User: The target is the lipoprotein insertase outer membrane protein LolB from an unclassified Acidovorax.

Target sequence: MSPWNRRALCQAGLYALSSVWLVGCAQPQSRSAHTPSTGPWSGRIHLRVDDPDAPRSFAALFDLQGSADNGRLELSTPLGTLLARLQWSVGEASIETAQERRSAATLSALLREVTGEALPIDALFDWLSGVPTLAGGWQADLQQLDEGRLSATRTQPPPAAMLRILLNP

Starting antibody Fv, numbered sequentially along each chain: VH: EVKLVESGGGLVQPGGSLKLSCAASGITFSSYNMSWVRQTPEKRLEWVAYINKDSSEIYYPDTVKGRFTISRDNAKNSLYLQMSSLRSEDTAMYYCARLGMDMRKDGDSNVWGAGTTVTVSS VL: DIQMTQSPSSLSASLGGKVTITCKASQDVYPVVAWYQHKPGKGPRLLIQYASKPLPDIPSRFTGSGSGRDYSFSISNLEPEDIAIYYCLQDYYLTTFGGGTQLEIK

Backbone model:
């Protein structure tokens, strides 16, 4: 895939976690609710949509600030070329790219128009704060969040999708 | 006004090492992401290293990964390329440069130095 | 790596004429493409970013277009100072350059 994915250690850690899964069936409840963090967060984001007729994948560096109600997201290439800038507040969301500028009433509506996916923004901010909120068919895996890794999958409705985030230290 | 000056090129044998430097003036160097790009004798351009403004993001193509190390010293307005295990195909003119595209900035020039020559031969 | 296949490798044209150079990417690069001019003894000069967006000081006779995998760059009203090597590049994923086009003016 990309050079920044080559540093993933997937073998030994996965075996250890698999062994612990059988012992740890009584997993503790999610952590106490806190005010979601406002960031900033930065790192790498990868979205894959397993549509058999039109498979898609998207990878970028990201810089995210704010909350589900008011925030900003910048996406760039690994070598720093700006791809997109999103901004939102209550009642307003916008995206700017080199080719166009669009607006919508909400960030969710805007993302659906642009990407074809209804990403659950409240849940994303919860996931980044360590809360594994279920939303919209998406289920997060936060087991490696303290190592800066977050993944989420949606198997229903089709097509299946996967989101992965690698946070900068 | 903005100037990038490379130095440190020369003749070196295969397997040898060389450190290139780039001195910046006329800009706030610590605000810029920087690259090294080389031009081969066949006039092909190849990107060979990238470092962002605070050194938290560093990238290399597979052709030089493990042999080249980019670094910067923002207090000295300087960019460096440490090259090791040099090969004949590394023979080129080496430029330090500010690369990347930004739709928000219309006045910042894309800036390159005039280059420094590295020749790797027996 | 994303390969940029640039054509032609060289061309010759008359003063006042027009030339077109093309680049084909090995995959979609979401117009993250730039065009550079390189003259001997100087560093390359950025002319066009995002496939079609010239920098403010670039004469309007330099134009770029394209999307997906197919990109083109044109110089109209050719002048003697346009003698140079021209390069495309992509920066969607880890910058790579086209092979270059040497322009001569007869």
């Amino acid at each position: 895939m990309s050079p920044w994915n080559r540093r993933a250690l997937c073998q030994a850690g996965l075996y250890a976690l698999s062994s612990v899964w059988l012992v740890g069936c009584a997993q503790p409840q999610s952590r106490s609710a806190h005010t979601p963090s406002t960031g900033p967060w930065s790192g790498r984001i990868h979205l894959r949509v397993d549509d058999p007729d039109a498979p898609r994948s998207f990878a970028a560096l990201f810089d995210l600030q704010g909350s589900a109600d008011n925030g900003r997201l910048e996406l760039s290439t690994p070598l720093g070329t700006l791809l997109a800038r999103l901004q939102w507040s209550v009642g307003e969301a916008s995206i700017e790219t080199a080719q166009e500028r669009r607006s919508a009433a909400t960030l969710s509506a805007l993302l659906r128009e642009v990407t074809g996916e209804a990403l659950p923004i409240d849940a994303l901010f919860d996931w980044l704060s360590g809360v594994p909120t279920l939303a919209g068919g998406w289920q997060a895996d936060l087991q490696q969040l303290d190592e800066g890794r977050l993944s989420a999958t949606r198997t229903q409705p089709p097509p299946a999708a996967m989101l992965r985030i690698l946070l900068n230290p | 006004e903005v100037k990038l000056v490379e130095s440190g090129g020369g003749l070196v044998q295969p397997g040898g090492s060389l450190k290139l430097s780039c001195a910046a003036s006329g800009i706030t160097f610590s605000s810029y992401n920087m690259s090294w790009v080389r031009q081969t004798p066949e006039k092909r351009l190849e990107w060979v290293a990238y470092i962002n403004k605070d050194s938290s993001e560093i990238y290399y193509p597979d052709t030089v990964k493990g042999r080249f190390t980019i670094s910067r010293d923002n207090a000295k307005n300087s960019l460096y390329l440490q090259m090791s295990s040099l090969r004949s195909e590394d023979t080129a003119m080496y430029y330090c440069a500010r690369l990347g595209m930004d739709m928000r900035k219309d006045g910042d020039s894309n800036v390159w130095g005039a280059g420094t020559t590295v020749t790797v031969s027996s | 790596d994303i390969q940029m296949t640039q054509s032609p490798s060289s061309l010759s044209a008359s003063l006042g004429g027009k030339v077109t150079i093309t680049c084909k990417a090995s995959q979609d690069v979401y117009p993250v493409v730039a065009w550079y001019q390189h003259k001997p003894g100087k560093g390359p000069r950025l002319l066009i970013q995002y496939a079609s967006k010239p920098l403010p000081d670039i004469p309007s006779r330099f134009t770029g277009s394209g999307s997906g995998r197919d990109y083109s760059f044109s110089i109209s009203n050719l002048e003697p100072e346009d003698i140079a090597i021209y390069y495309c590049l992509q920066d969607y994923y880890l910058t790579t350059f086209g092979g270059g086009t040497q322009l001569e003016i007869k």

Nothing here has been measured: the structures and all effects on binding are computed predictions.

What does heavy-chain Arg104→Ile do?

Reply: Predicted affinity falls. In CDR-H3, the arginine forms a salt bridge with target Glu74 and rests against Leu82, though it also lies near the positive Arg85. Isoleucine cannot pair with a charge, which may matter, but this mutant has no reliable pose to inspect. The starting design remains the template.

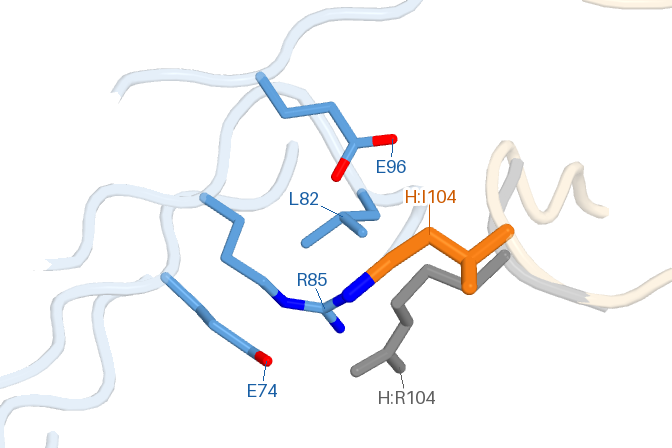
Heavy-chain Arg104→Ile near target Glu74, Leu82 and Arg85, with the old side chain gray, the new one orange and target residues blue. Throughout, dashed lines are the polar contacts of just the one model drawn; only those that persist from model to model count as bonds in the text.

User: And light-chain Asp91→Thr, in CDR-L3?

Reply: Predicted affinity hardly moves. Aspartate hydrogen-bonds to target Thr77 and Thr81, whereas threonine only grazes them. Light-chain Tyr92 gains contact with target Leu83 while light-chain Tyr93 leaves Pro78, so gains may offset losses. The swap is not kept.

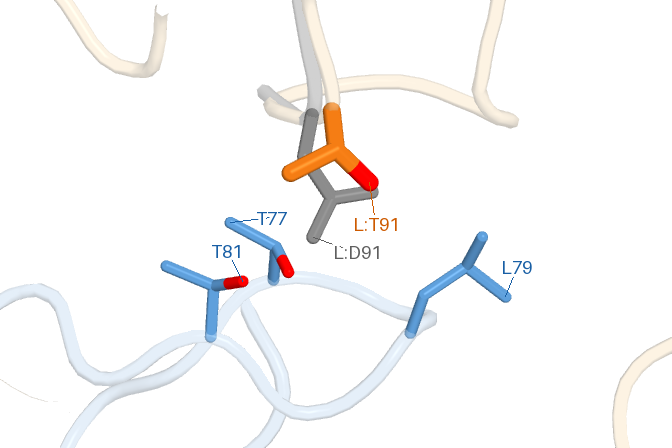
Light-chain Asp91→Thr beside target Thr77, Leu79 and Thr81.

User: What about light-chain Thr95→Tyr, in the same loop?

Reply: This raises predicted affinity. Threonine scarcely reaches target Leu79, but tyrosine packs against it, plausibly covering more of that hydrophobic side chain. The pose also shifts, costing light-chain Val32 its contact with target Thr81 and light-chain Asp91 its backbone bond to Thr77. This mutant becomes the template.

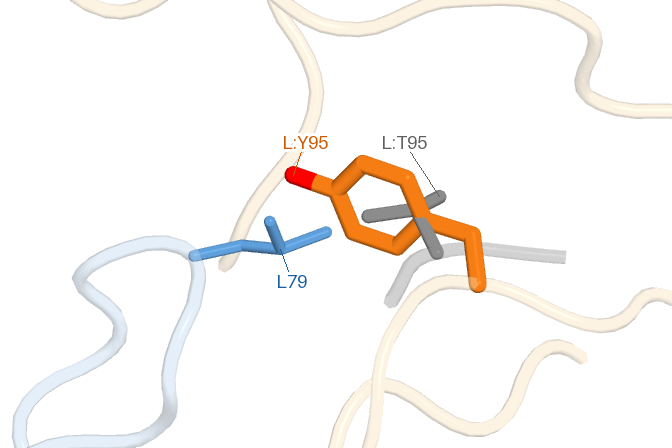
Light-chain Thr95→Tyr beside target Leu79.

User: How does light-chain Tyr50→Lys fare?

Reply: Predicted affinity falls sharply. This CDR-L2 tyrosine packs against target Thr81 and Ala98, hydrogen-bonds to the backbone of Leu82, and bonds through its own backbone to Gln99. Lysine yields no dependable pose; a flexible, charged chain probably cannot replace a ring that both packs and holds a hydroxyl in place. Tyr50 stays.

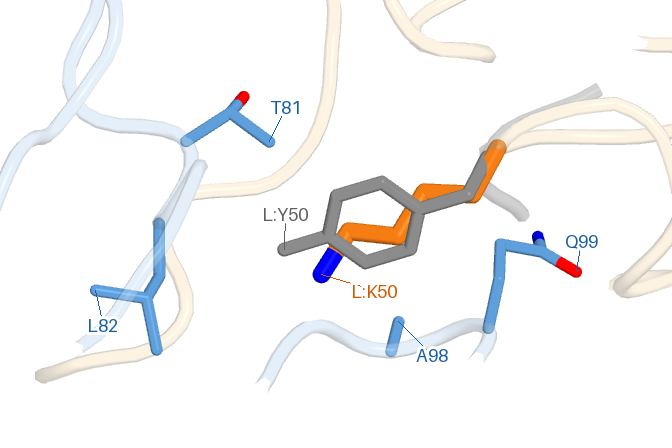
Light-chain Tyr50→Lys among target Thr81, Leu82, Ala98 and Gln99.

User: What happens with light-chain Tyr95→Phe?

Reply: There is a large fall in predicted affinity. Both rings pack against target Leu79, and contact with target Leu83 passes from heavy-chain Met103 to light-chain Tyr92. The hydroxyl seems to matter, but these contacts do not show why. The template keeps tyrosine.

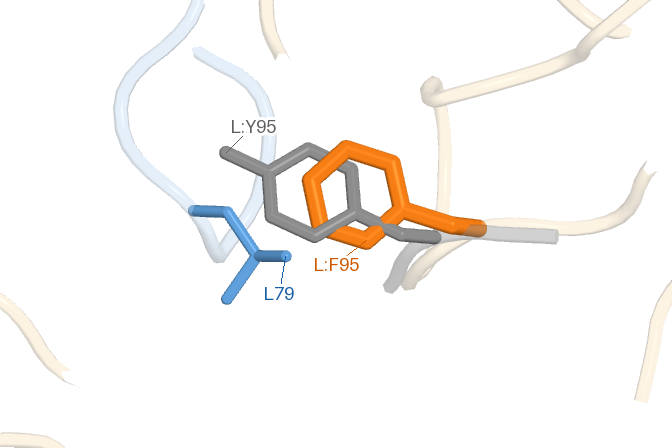
Light-chain Tyr95→Phe beside target Leu79.

User: And light-chain Asp91→Leu?

Reply: Predicted affinity drops steeply. In this template, aspartate hydrogen-bonds to target Thr81. Leucine is similar in size but has no polar group to offer that threonine, a possible cause, although its pose is too uncertain to tell. The swap is dropped.

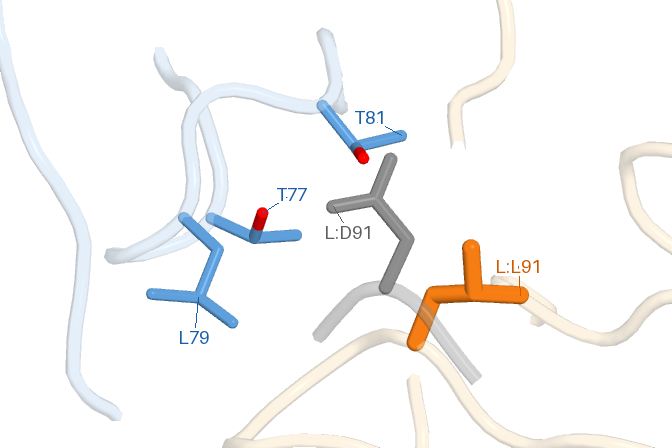
Light-chain Asp91→Leu near target Thr77, Leu79 and Thr81.

User: What about light-chain Asp91→Gln?

Reply: Again predicted affinity falls a long way. Glutamine keeps the hydrogen bond to target Thr81 and adds a backbone bond to Thr77, while heavy-chain Arg104 regains its salt bridge with target Glu74. Those contacts do not explain the loss, and they suggest that bonding to Thr81 is not enough. Asp91 stays.

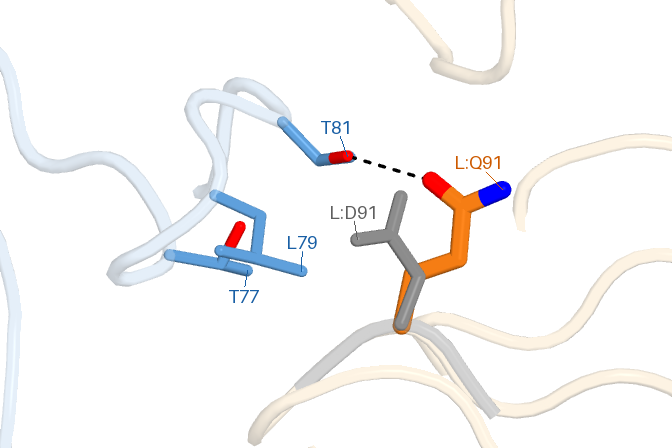
Light-chain Asp91→Gln near target Thr77, Leu79 and Thr81.

User: What does light-chain Tyr30→Arg do in CDR-L1?

Reply: It leaves predicted affinity about level. Tyrosine bonds to the backbone of target Ser57 and packs against Phe58. In a shifted pose, arginine bonds to the backbones of target Glu113 and Val114 instead, and light-chain Tyr92 loses its bond to Ala59. This looks like an even trade, and the template is unchanged.

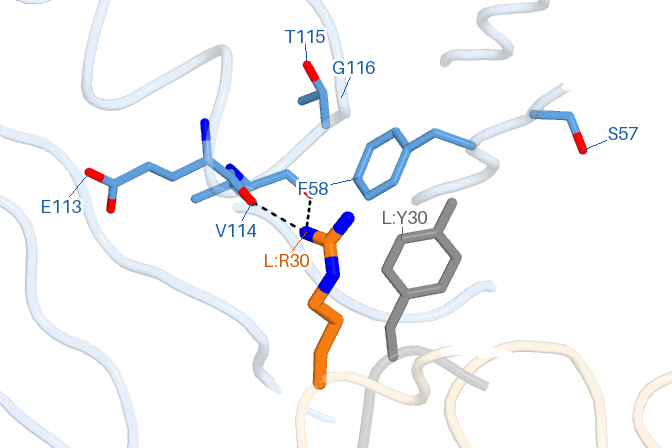
Light-chain Tyr30→Arg with target Ser57, Phe58, Glu113 and Val114.

User: And light-chain Tyr92→Arg, in CDR-L3?

Reply: Predicted affinity rises. Arginine keeps tyrosine's hydrogen bond to the backbone of target Ala59 and also packs against Leu83, its long chain and polar tip apparently suiting both jobs. As the pose shifts, light-chain Lys53 meets target Gln99 and light-chain Asp91 recovers its backbone bond to Thr77, while heavy-chain Met103 leaves Leu83 and light-chain Tyr30 leaves Ser57. This is the new template, carrying light-chain Arg92 and Tyr95.

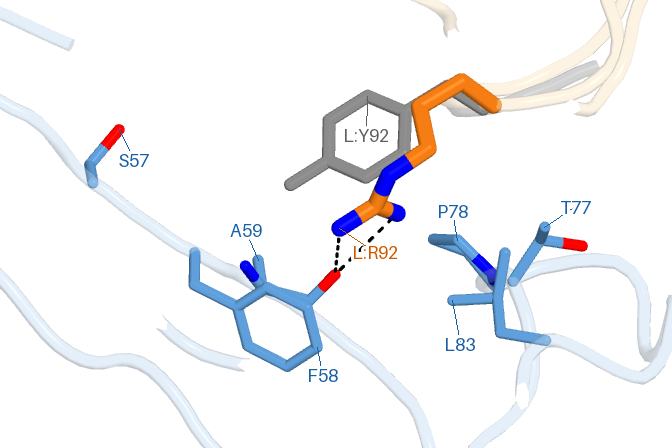
Light-chain Tyr92→Arg with target Phe58, Ala59 and Leu83.

User: What if the charge is reversed, with light-chain Arg92→Glu?

Reply: Predicted affinity falls heavily. The contacts with target Ala59 and Leu83 go, and in an altered pose glutamate meets Arg6 near the target's N-terminus. A carboxylate cannot donate a hydrogen bond to a backbone carbonyl as arginine can, which may contribute. Arg92 is retained.

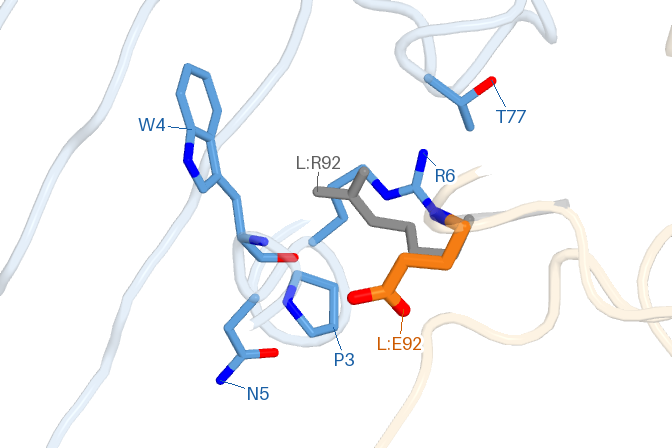
Light-chain Arg92→Glu near target Arg6 and Thr77, with the old binder laid onto the new pose.

User: How about heavy-chain Tyr59→Trp, in CDR-H2?

Reply: Little changes in predicted affinity. Tryptophan preserves the packing against target Leu79 but loses tyrosine's hydrogen bond to Arg44, while light-chain Lys53 gains one to the backbone of target Ala98. The Arg44 bond appears dispensable, but the swap is not adopted.

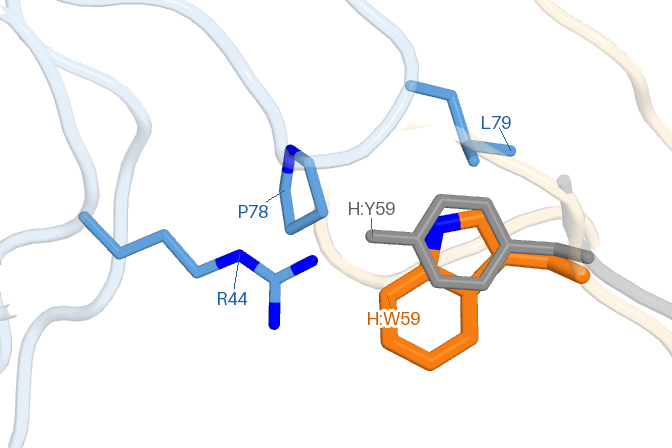
Heavy-chain Tyr59→Trp with target Arg44, Pro78 and Leu79.

User: And light-chain Asp91→Asn?

Reply: The result is a steep fall in predicted affinity. Asparagine still hydrogen-bonds to target Thr81, but loses the packing there and the backbone bond to Thr77. Its shape nearly matches aspartate's, so charge may matter in this template, though neutral threonine was tolerated in the starting design. Aspartate stays.

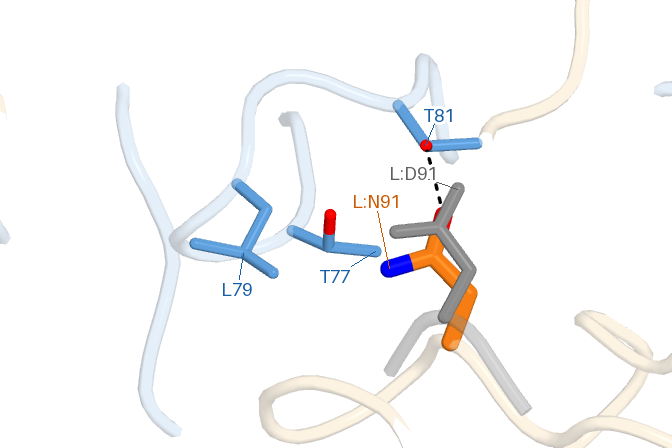
Light-chain Asp91→Asn beside target Thr77, Leu79 and Thr81.

User: What does heavy-chain Tyr59→Ser do?

Reply: Predicted affinity holds roughly steady. Serine gives up the bond to target Arg44 and only brushes Leu79, while heavy-chain Met103 gains contact with target Glu96. With large and small side chains both tolerated, this position seems to contribute little. The template stands.

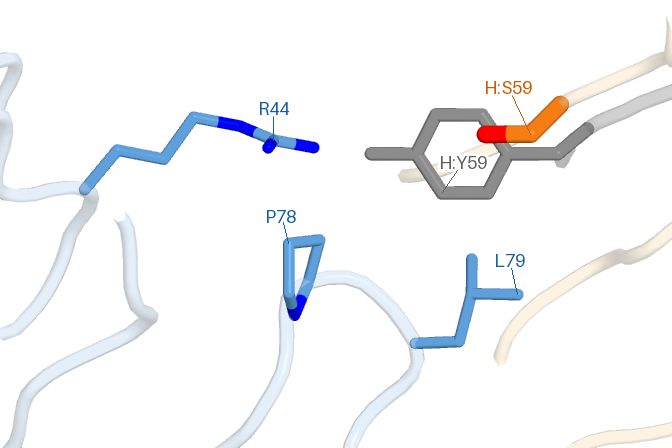
Heavy-chain Tyr59→Ser with target Arg44, Pro78 and Leu79.

User: And light-chain Tyr30→Trp?

Reply: Predicted affinity is essentially unchanged. In this template the tyrosine lies against target Gln99, and tryptophan does the same, so the larger ring finds nothing new. Tyr30 remains.

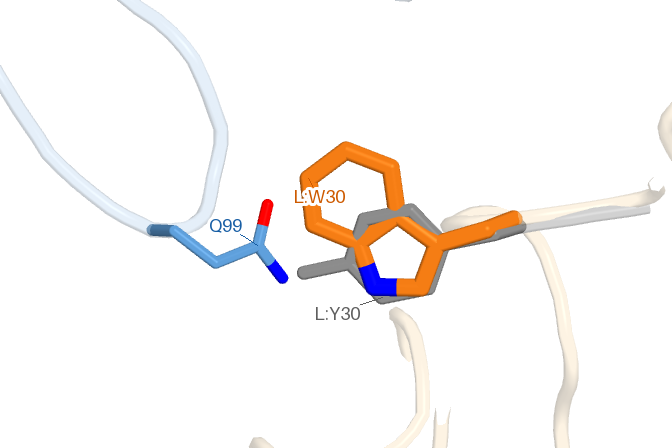
Light-chain Tyr30→Trp beside target Gln99.

User: What happens with light-chain Arg92→Asn?

Reply: Predicted affinity falls markedly. Asparagine loses target Ala59 and Leu83 and merely skims Thr77 and Pro78; it is polar, but probably too short to do arginine's job. New contacts from light-chain Tyr30 to target Phe58 and Val114 do not make up the difference, so arginine stays.

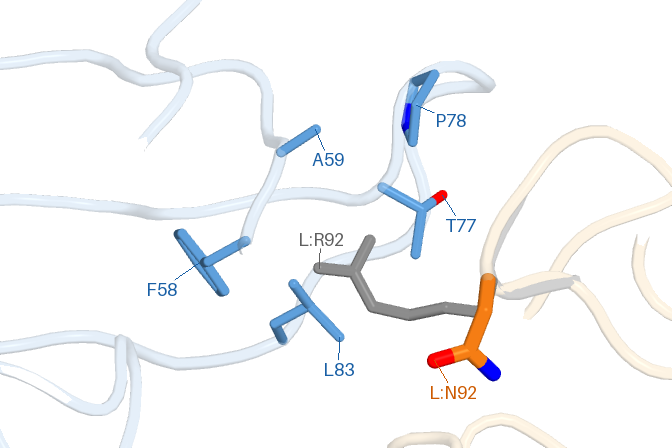
Light-chain Arg92→Asn with target Ala59, Thr77, Pro78 and Leu83.

User: How does light-chain Tyr95→Ser fare?

Reply: It lowers predicted affinity. Unlike tyrosine, serine hardly reaches target Leu79. Heavy-chain Trp47 picks up contact with that leucine, but heavy-chain Tyr50 loses its bond to the leucine's backbone. Given the results with threonine and phenylalanine, the position seems to need ring and hydroxyl together. Tyr95 is kept.

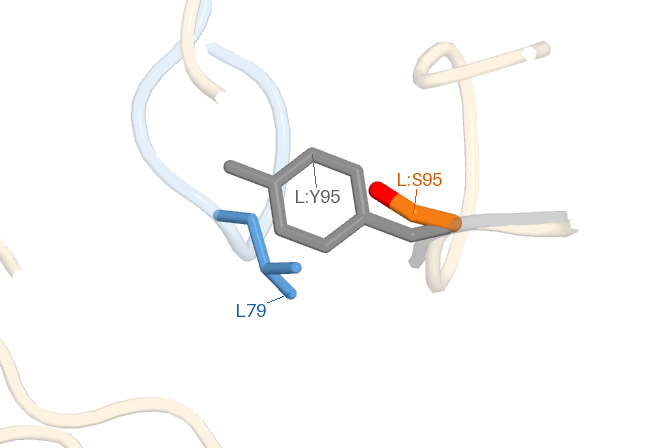
Light-chain Tyr95→Ser near target Leu79, with the old binder laid onto the new pose.

User: And light-chain Arg92→Phe?

Reply: Predicted affinity falls, though less than with glutamate or asparagine. Phenylalanine packs against target Phe58, which may soften the loss, but it gives up Leu83 and has no side-chain donor for the backbone of Ala59. The template keeps arginine.

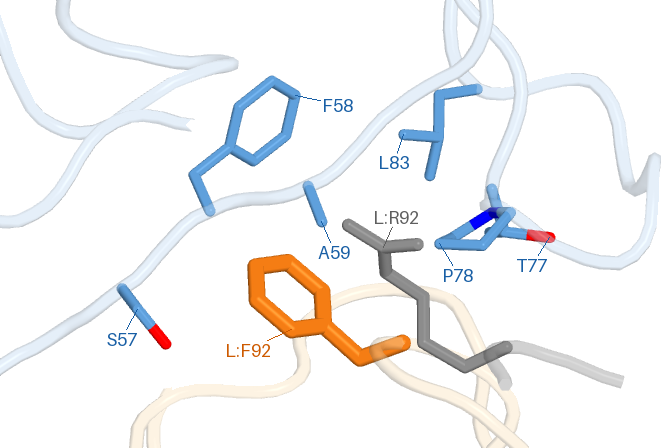
Light-chain Arg92→Phe with target Phe58, Ala59 and Leu83.

User: Which design is best overall, and what does this target want?

Reply: The best carries light-chain Thr95→Tyr and Tyr92→Arg. Its predicted affinity is far above the starting design's, and its interface is modelled with confidence.

Final sequence: VH: EVKLVESGGGLVQPGGSLKLSCAASGITFSSYNMSWVRQTPEKRLEWVAYINKDSSEIYYPDTVKGRFTISRDNAKNSLYLQMSSLRSEDTAMYYCARLGMDMRKDGDSNVWGAGTTVTVSS VL: DIQMTQSPSSLSASLGGKVTITCKASQDVYPVVAWYQHKPGKGPRLLIQYASKPLPDIPSRFTGSGSGRDYSFSISNLEPEDIAIYYCLQDRYLYTFGGGTQLEIK

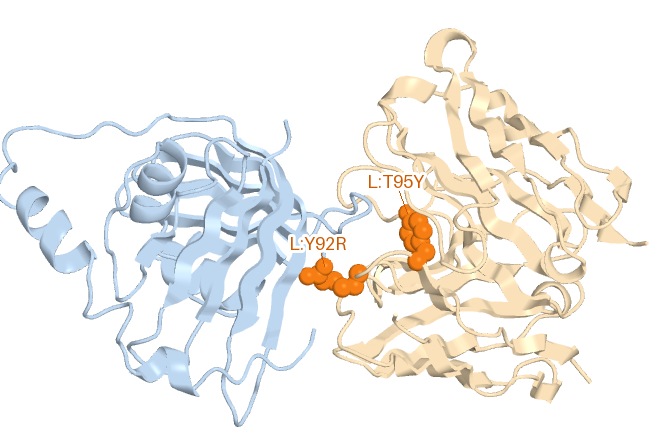
The final complex, with the target pale blue, the binder pale orange and side chains that differ from the start as orange spheres.

The predictions favor a close fit around the target loop from Thr77 to Leu82, with the most demanding positions tested on the light chain. There they favor tyrosine at 95 against target Leu79, aspartate at 91 bonding to Thr77 and Thr81, and arginine at 92, long enough to reach both Ala59 and Leu83. Light-chain Tyr50 supplies a ring against target Thr81 and Ala98 and a hydrogen bond to the Leu82 backbone.

Heavy-chain Tyr50, Glu57 and Met103 contact target Leu79, Arg44 and Leu82 respectively, but none was varied. Heavy-chain 59 and light-chain 30 tolerate the swaps tried. Heavy-chain 104 prefers arginine to isoleucine in the starting design, although its salt bridge is absent from the final one.

On the light chain, the predictions argue against lysine at 50, leucine or an amide at 91, and glutamate, asparagine or phenylalanine at 92. They also disfavor removing either the ring or the hydroxyl at 95.